Tuning an antibody against a Lentinula TUDOR domain protein

The target is a Hypervirulence associated protein TUDOR domain-containing protein from Lentinula, possibly just one domain of it. Its binding site combines a glycine-rich loop beside a tryptophan with neighboring loops and strands carrying polar and positively charged side chains. The binder is an antibody Fv.

Target sequence: MADKLSKGQEVSWKWGGGNPSGVIEEIVADGKVEVTSNKGNTTTRIGRGEDDPAVKISRKGNDVVKLAHELNEVKDSE

Starting antibody: VH: QVQLVQSGAEVKKPGASVKVSCKASGYTFTDHMMNWVRQAPGQGLEWIGVIDPLNGKVWLDQKFKDRVTITVDKSTSTAYMELSSLRSEDTAVYYCARRSFEDQAWDYWGQGTLVTVSS VL: EIVLTQSPATLSLSPGERATLSCRASESLLSDGINLLNWFQQKPGQPPKLLIHAASNLESGVPSRFSGSGSGTDFTLTISSLEPEDFAVYFCQQIVSNTVTFGGGTKVEIK

Predicted starting complex, target first:
């Protein structure tokens, strides 16, 4: 999964009975990625190498950070 | 101020349908998912389903799959839940609840809509 | 379906006492290092109010006397010193599976 991710790709993740989705903005294999929610809460992920990088995902300015293994590919639509 | 305002109480007969609305304000409606939950008198909470208002995609608890339709109207920032083929055991307070996109917290709830099903 | 079992069903205490509420899950709620268990407070005629998300993260505006702990299948909500406004029903909720479920609740009432 991780070696197939790219900036601009749509991905989803599974929590809470539904699969939210967004667009990849950053992929960091070695390093910290930190996002601050619109409520001021900070979430951090540290990349676990090329096989499980930290991934910043955005939806209209709402940012989340996930590890690559938490993500599912969403196929392109027209 | 995030606010979820639901439609008023409904009294229905068995076999009818009910459509509850939930108008959102104070945030960009398509940024967060919207859950529906119900609570029968004196009972616990029961999840019905969730909609992603950005794309209209819906996930339902299996027991409601054939009777519930969840929709949104983006132009009015309003979510709807319609329950058909009503039975007396559907008598409950129905809530909408926002699920934060970023941390999955269910941080804002509507005031509730009492639906009473009686013959 | 993940079943959440709360105990006790009723907790009768006086203001100033410590309340300890249990929620046990039929399967682990730990997902990628995060325990996907929330706690809510509900008073009569009101919607649930979120207190704690992800087992231990206190929501903004919730008094520090509330705390959450636990991991995997066993979770605890603690109210260190009960205030009059804390007498209510408390629910746990899991958000791990494709179906969201709630515990049956613990009623905290005045002795």
């Amino acid at each position: 999964m991780a070696d197939k991710l790219s900036k601009g790709q749509e991905v989803s993740w599974k929590w809470g009975g539904g699969n939210p989705s967004g667009v990849i903005e950053e992929i960091v294999a070695d390093g910290k990625v930190e996002v601050t929610s619109n409520k001021g809460n900070t979430t951090t992920r540290i990349g676990r190498g090329e096989d499980d990088p930290a991934v910043k995902i955005s939806r209209k300015g709402n940012d989340v950070v996930k590890l690559a293994h938490e993500l599912n590919e969403v196929k392109d639509s027209e | 101020q995030v606010q979820l305002v639901q439609s008023g109480a409904e009294v229905k007969k068995p076999g009818a349908s009910v459509k509850v609305s939930c108008k959102a304000s104070g945030y960009t409606f398509t940024d967060h998912m919207m859950n529906w939950v119900r609570q029968a008198p004196g009972q616990g909470l029961e999840w019905i389903g969730v909609i992603d208002p950005l794309n209209g995609k819906v996930w339902l608890d299996q027991k409601f799959k054939d009777r519930v339709t969840i929709t949104v109207d983006k132009s009015t920032s309003t979510a709807y839940m319609e329950l058909s083929s009503l039975r007396s055991e559907d008598t409950a307070v129905y809530y909408c609840a926002r699920r934060s996109f970023e941390d999955q917290a269910w941080d804002y709830w509507g005031q509730g809509t009492l639906v009473t099903v009686s013959s | 379906e993940i079943v959440l079992t709360q105990s006790p069903a009723t907790l009768s205490l006086s203001p100033g006492e410590r309340a300890t509420l249990s929620c046990r899950a039929s399967e682990s709620l730990l997902s990628d290092g995060i325990n996907l268990l929330n706690w809510f407070q509900q008073k009569p005629g009101q919607p649930p109010k979120l207190l704690i998300h992800a087992a231990s993260n206190l929501e903004s505006g919730v008094p520090s006397r509330f705390s959450g702990s636990g991991s995997g299948t066993d979770f605890t909500l603690t109210i260190s010193s009960l205030e009059p406004e804390d007498f209510a029903v408390y629910f746990c909720q899991q958000i791990v599976s494709n179906t969201v479920t709630f515990g049956g609740g613990t009623k905290v009432e005045i002795k």

All structures and binding outcomes here are computational predictions, not experimental measurements. Residues are numbered sequentially along each chain, rather than by an antibody numbering scheme.

In the starting model, CDR-H3 and CDR-L3 meet the target loop around W15, G16 and G17. Heavy-chain D52 forms a salt bridge with target R59, while heavy-chain D103 and D107 pair with target K39. Each variant is made from, and compared with, the working design, meaning the best one so far.

1. What does light-chain N98W do in CDR-L3? Result: It is predicted to be deleterious and is dropped. The asparagine only grazes target K14 and G17, and with tryptophan the antibody cannot be placed reliably. The large ring may be hard to accommodate, but there are no dependable contacts to confirm that.

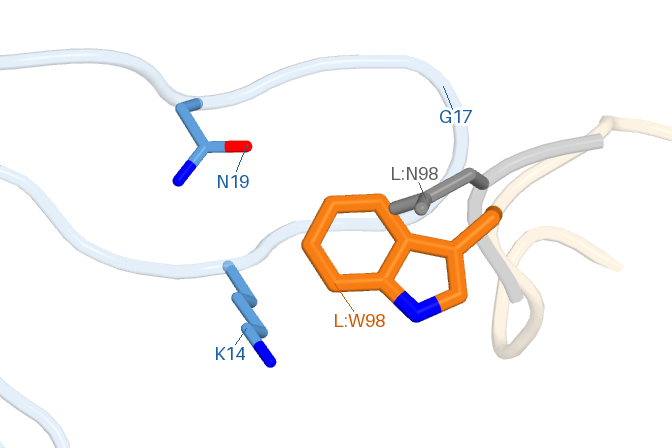
Light-chain N98W near target K14, G17 and N19, with the old side chain gray, the new one orange and target residues blue. The close-ups each come from a single predicted structure, whose polar contacts are dashed; the text goes by what most predictions agree on, which may be fewer bonds.

2. How does heavy-chain F101I fare in CDR-H3? Result: Predicted affinity rises, and this becomes the working design. Phenylalanine rests against target W13, P20, R59, N62 and V64. Isoleucine keeps all but N62 and adds a hydrogen bond from its backbone to W13. Heavy-chain D31 gains a hydrogen bond to target N38 as heavy-chain E102 loses its own, and heavy-chain M33 meets target G18. A smaller hydrophobic side chain may let the loops settle more comfortably.

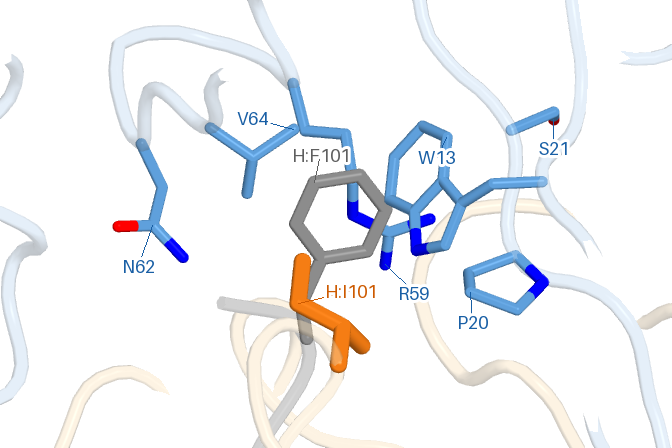
Heavy-chain F101I among target W13, P20, R59, N62 and V64.

3. What about heavy-chain Q104L, further along CDR-H3? Result: The mutation is predicted to be neutral and is not kept. Glutamine lies against target W15, whereas leucine only brushes it. Extra hydrophobicity seems to offer little without close contact with the ring.

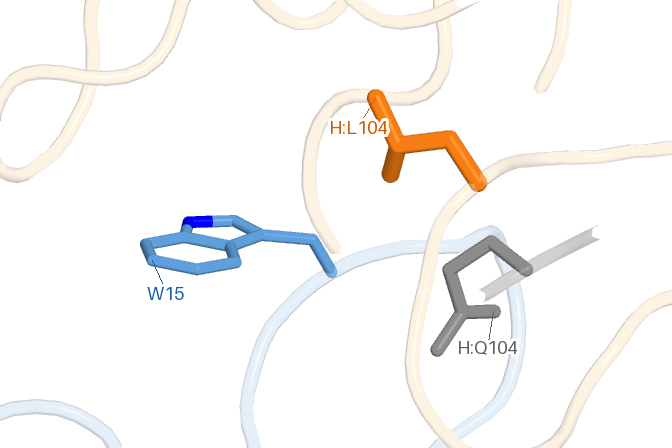
Heavy-chain Q104L beside target W15.

4. What happens when heavy-chain D103E lengthens a CDR-H3 acid? Result: The variant is predicted to bind more weakly, so aspartate stays. In the working design, D103 now sits at the fringe of target K39 and N41. Glutamate finds no stable partner, and heavy-chain E102 loses a hydrogen bond to target S37. With charge unchanged, geometry is the likely problem.

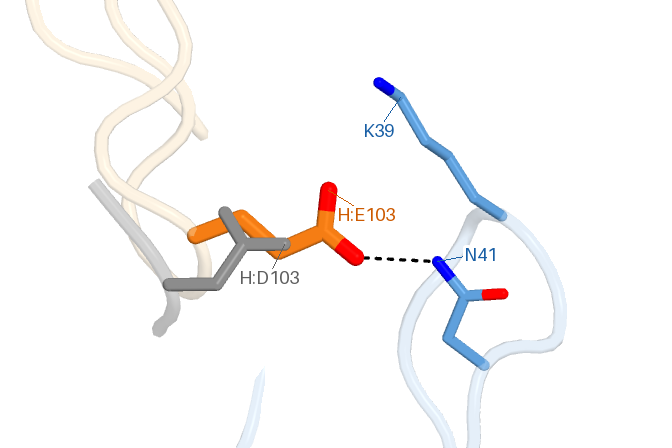
Heavy-chain D103E near target K39 and N41.

5. How do heavy-chain I101V and light-chain N98F perform together? Result: Predicted affinity falls, and neither is retained. Valine's backbone hydrogen-bonds to target W15 as well as W13, but the residue no longer nestles against W13 or V64. Phenylalanine turns a faint contact with target G17 into a hydrogen bond between backbones, while heavy-chain E102 loses its bond to target S37. Lost packing may outweigh the new bonds, though the mutations' effects cannot be separated.

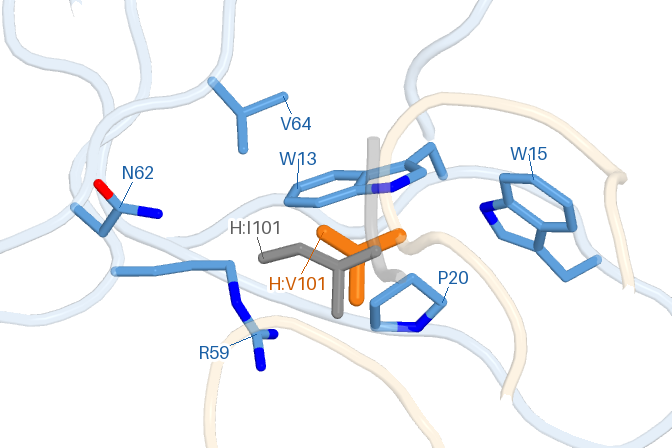
Heavy-chain I101V with target W13, W15, P20, R59 and V64.

6. What follows from heavy-chain D52Q in CDR-H2 plus light-chain V100T in CDR-L3? Result: The pair is predicted to be strongly deleterious and is discarded. Beforehand, D52 pairs with target R59 and V100 skims target G16 and G17; afterward, no reliable complex emerges. Removing the salt bridge's negative charge is a plausible cause, but the polar threonine could also matter.

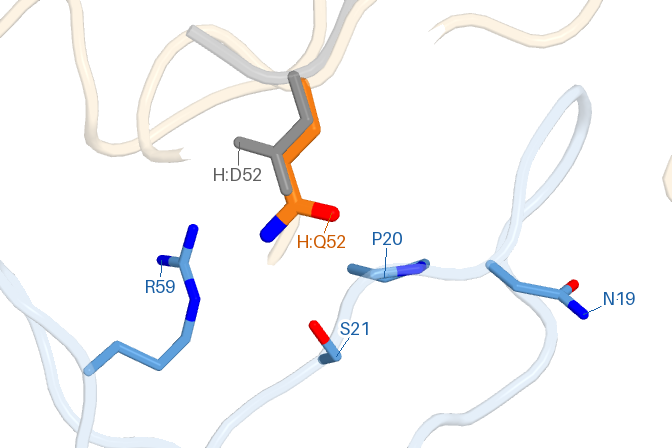
Heavy-chain D52Q near target N19, P20, S21 and R59.

7. What does swapping positive residues with heavy-chain R99K do in CDR-H3? Result: Weaker binding is predicted, leaving the working design unchanged. Arginine hydrogen-bonds to the backbone of target G16, while lysine makes only glancing contact with W15, G16 and G18. The bond between heavy-chain E102 and target S37 also goes. Positive charge alone appears insufficient beside this uncharged stretch.

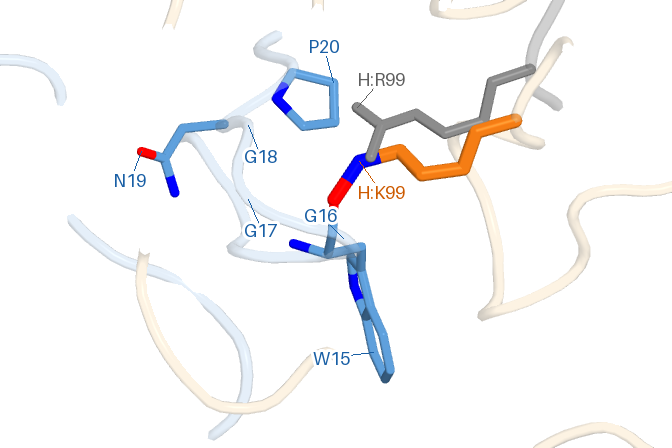
Heavy-chain R99K beside the target loop from W15 to P20.

8. How does heavy-chain D31N play out in CDR-H1? Result: It is predicted to be deleterious, so D31 remains. Aspartate hydrogen-bonds to target N38 and sits against N38 and N62. Asparagine keeps only the N62 contact, and heavy-chain I101 loses its packing against target W13. The carboxylate may be the better hydrogen-bond acceptor for N38.

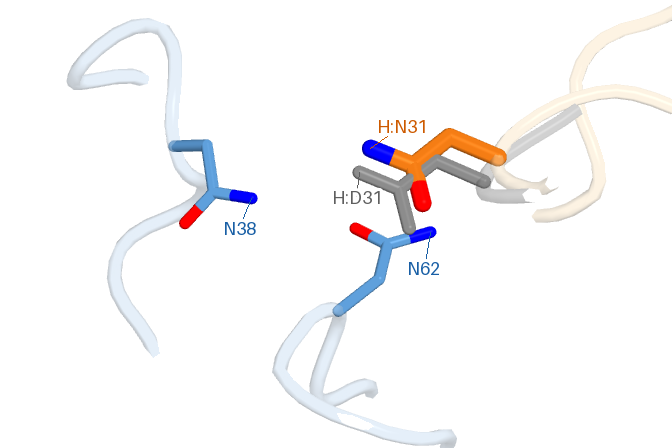
Heavy-chain D31N with target N38 and N62.

9. What if heavy-chain R99L is paired with light-chain V100T? Result: Predicted affinity falls sharply, and both are dropped. The arginine's bond to target G16 and the valine's light loop contacts give way to an uncertain binding arrangement. Leucine's side chain cannot hydrogen-bond, which may matter, but V100T also appears in variant 6 and could contribute to both declines.

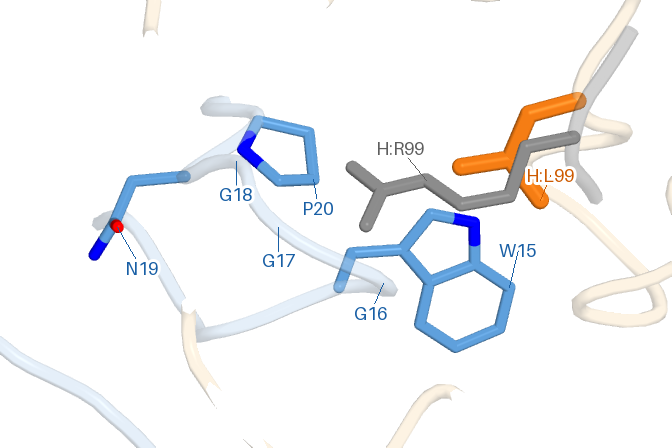
Heavy-chain R99L alongside target W15 through P20.

10. What is the effect of heavy-chain D103N in CDR-H3? Result: This variant is predicted to bind far more weakly and is set aside. Although aspartate only lightly contacts target K39 and N41, its neutral counterpart leaves the complex without a dependable structure. Those contacts do not explain so large an effect; longer-range attraction to K39 might.

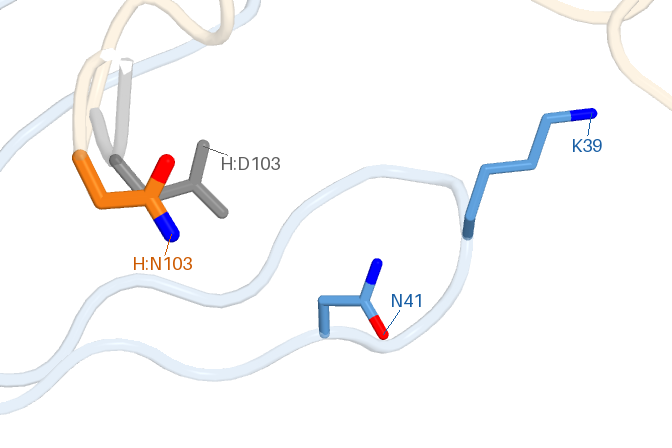
Heavy-chain D103N beside target K39 and N41.

11. How does CDR-H2 respond to heavy-chain D52E and L54F? Result: The combination is predicted to be strongly deleterious and is not adopted. D52 forms the salt bridge to target R59, and L54 leans on R59 and K60. With both enlarged, the model finds no convincing placement. The fit around R59 may be tight, though either mutation could be responsible.

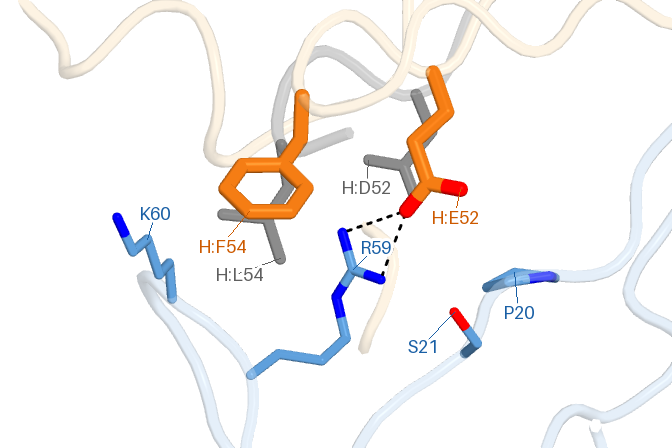
Heavy-chain D52E and L54F near target P20, S21, R59 and K60.

12. What comes of heavy-chain V50I in CDR-H2? Result: Predicted affinity falls, so valine stays. Both side chains just reach target G17 and G18. Elsewhere, packing is lost between heavy-chain D31 and target N38, and between heavy-chain I101 and target W13, suggesting that the added bulk nudges neighboring loops.

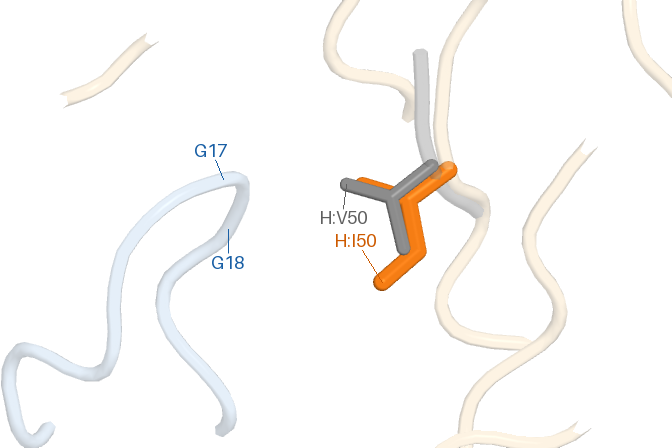
Heavy-chain V50I beside target G17 and G18.

13. What do heavy-chain R99Q in CDR-H3 and light-chain I95L in CDR-L3 do together? Result: The variant is predicted to bind more tightly, and both mutations enter the working design. Glutamine gives up arginine's bond to target G16 and only brushes W15 and G16, while leucine fits against G16 more closely than isoleucine does. New hydrogen bonds link heavy-chain N55, S100 and Q104 to target S21, W15 and G16, respectively, although some contacts with target W13, G18 and N38 disappear. The gain may reflect this wider rearrangement, and neither mutation can be credited alone.

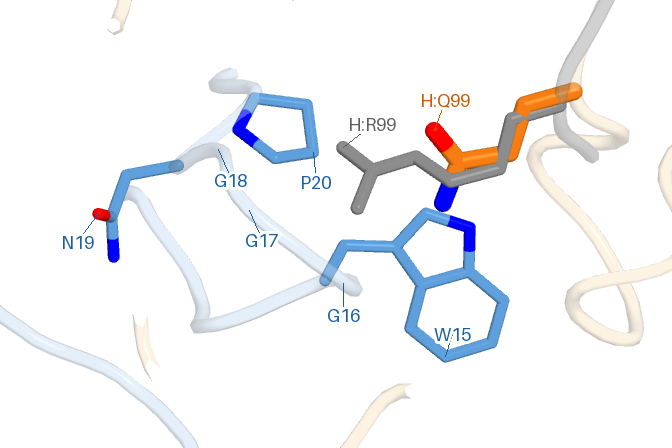
Heavy-chain R99Q next to target W15 through P20.

14. What happens when heavy-chain E102D shortens a CDR-H3 acid? Result: The mutation is predicted to be beneficial and is carried forward. Glutamate hydrogen-bonds to target S37 and N41; aspartate keeps the S37 bond and rests against N41. Heavy-chain D103 regains its salt bridge with target K39, and heavy-chain D31 again lies against target N38. The shorter side chain may help its neighbors reach their partners.

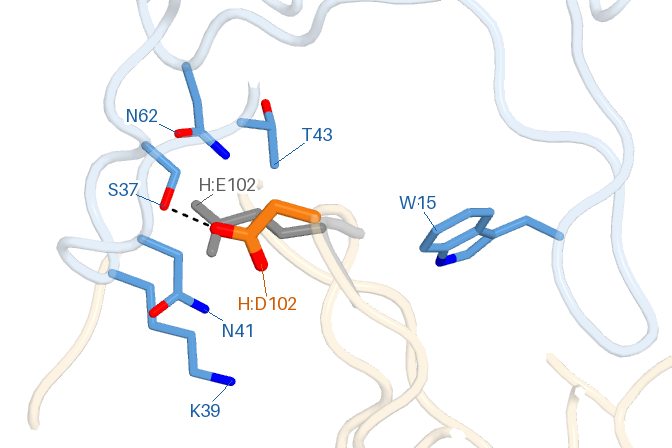
Heavy-chain E102D among target S37, K39, N41 and T43.

15. How does light-chain V100I fare in CDR-L3? Result: Predicted affinity is essentially unchanged, and valine is retained. Isoleucine turns marginal contacts with target G16 and G17 into closer packing, and heavy-chain V50 also settles against G17. The added contact brings no evident advantage.

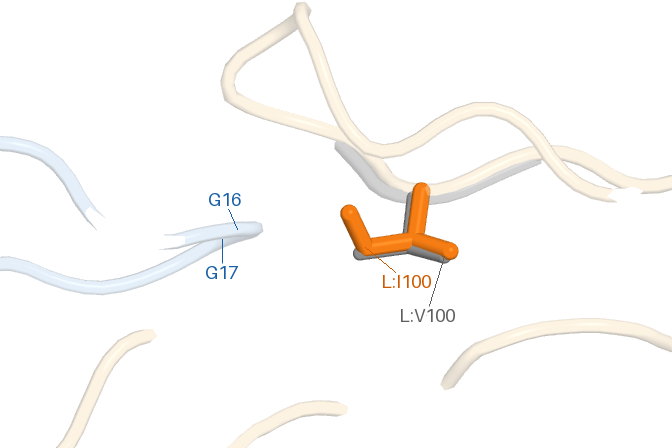
Light-chain V100I near target G16 and G17.

The best design overall comes from variant 14 and carries heavy-chain R99Q, F101I and E102D with light-chain I95L. It is predicted to bind far more tightly than the starting antibody, and its interface is modelled with confidence.

Final antibody: VH: QVQLVQSGAEVKKPGASVKVSCKASGYTFTDHMMNWVRQAPGQGLEWIGVIDPLNGKVWLDQKFKDRVTITVDKSTSTAYMELSSLRSEDTAVYYCARQSIDDQAWDYWGQGTLVTVSS VL: EIVLTQSPATLSLSPGERATLSCRASESLLSDGINLLNWFQQKPGQPPKLLIHAASNLESGVPSRFSGSGSGTDFTLTISSLEPEDFAVYFCQQLVSNTVTFGGGTKVEIK

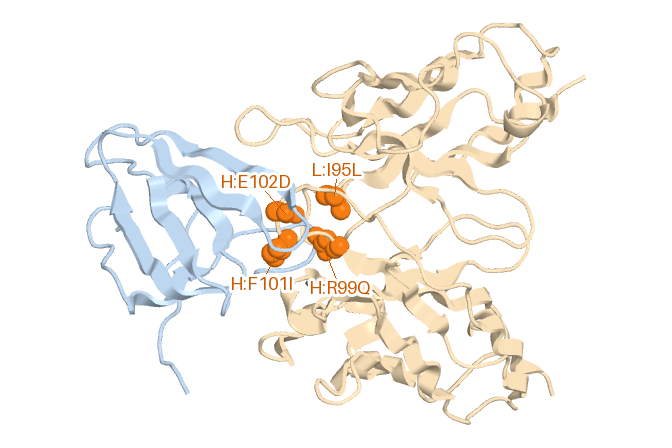
The final complex, with the target pale blue, the antibody pale orange and side chains that differ from the start as orange spheres.

For this target, the predictions favor short acids facing the polar, positively charged surface. In the final model, heavy-chain D31 meets target N38, heavy-chain D102 meets target S37 and N41, and heavy-chain D103 and D107 pair with target K39. Heavy-chain D52 pairs with target R59, though no variant changes it alone. Against target P20 and R59, the predictions prefer isoleucine to phenylalanine at heavy-chain 101, with heavy-chain M33 and L54 supplying further hydrophobic contact.

Around target W15 and the glycines, they favor hydrogen bonding and modest packing. Heavy-chain Q99, which bonds to the W15 backbone in the final model, is favored together with light-chain L95, while heavy-chain W47 and W59 cover the adjoining stretch of the loop.

The predictions argue against neutralizing heavy-chain D31 or D103, lengthening the acids at heavy-chain 102 or 103, placing lysine at heavy-chain 99, or adding bulk at heavy-chain 50 or light-chain 98. Changes to heavy-chain D52 and L54, and threonine at light-chain 100, also warrant caution, although that evidence comes only from paired mutations.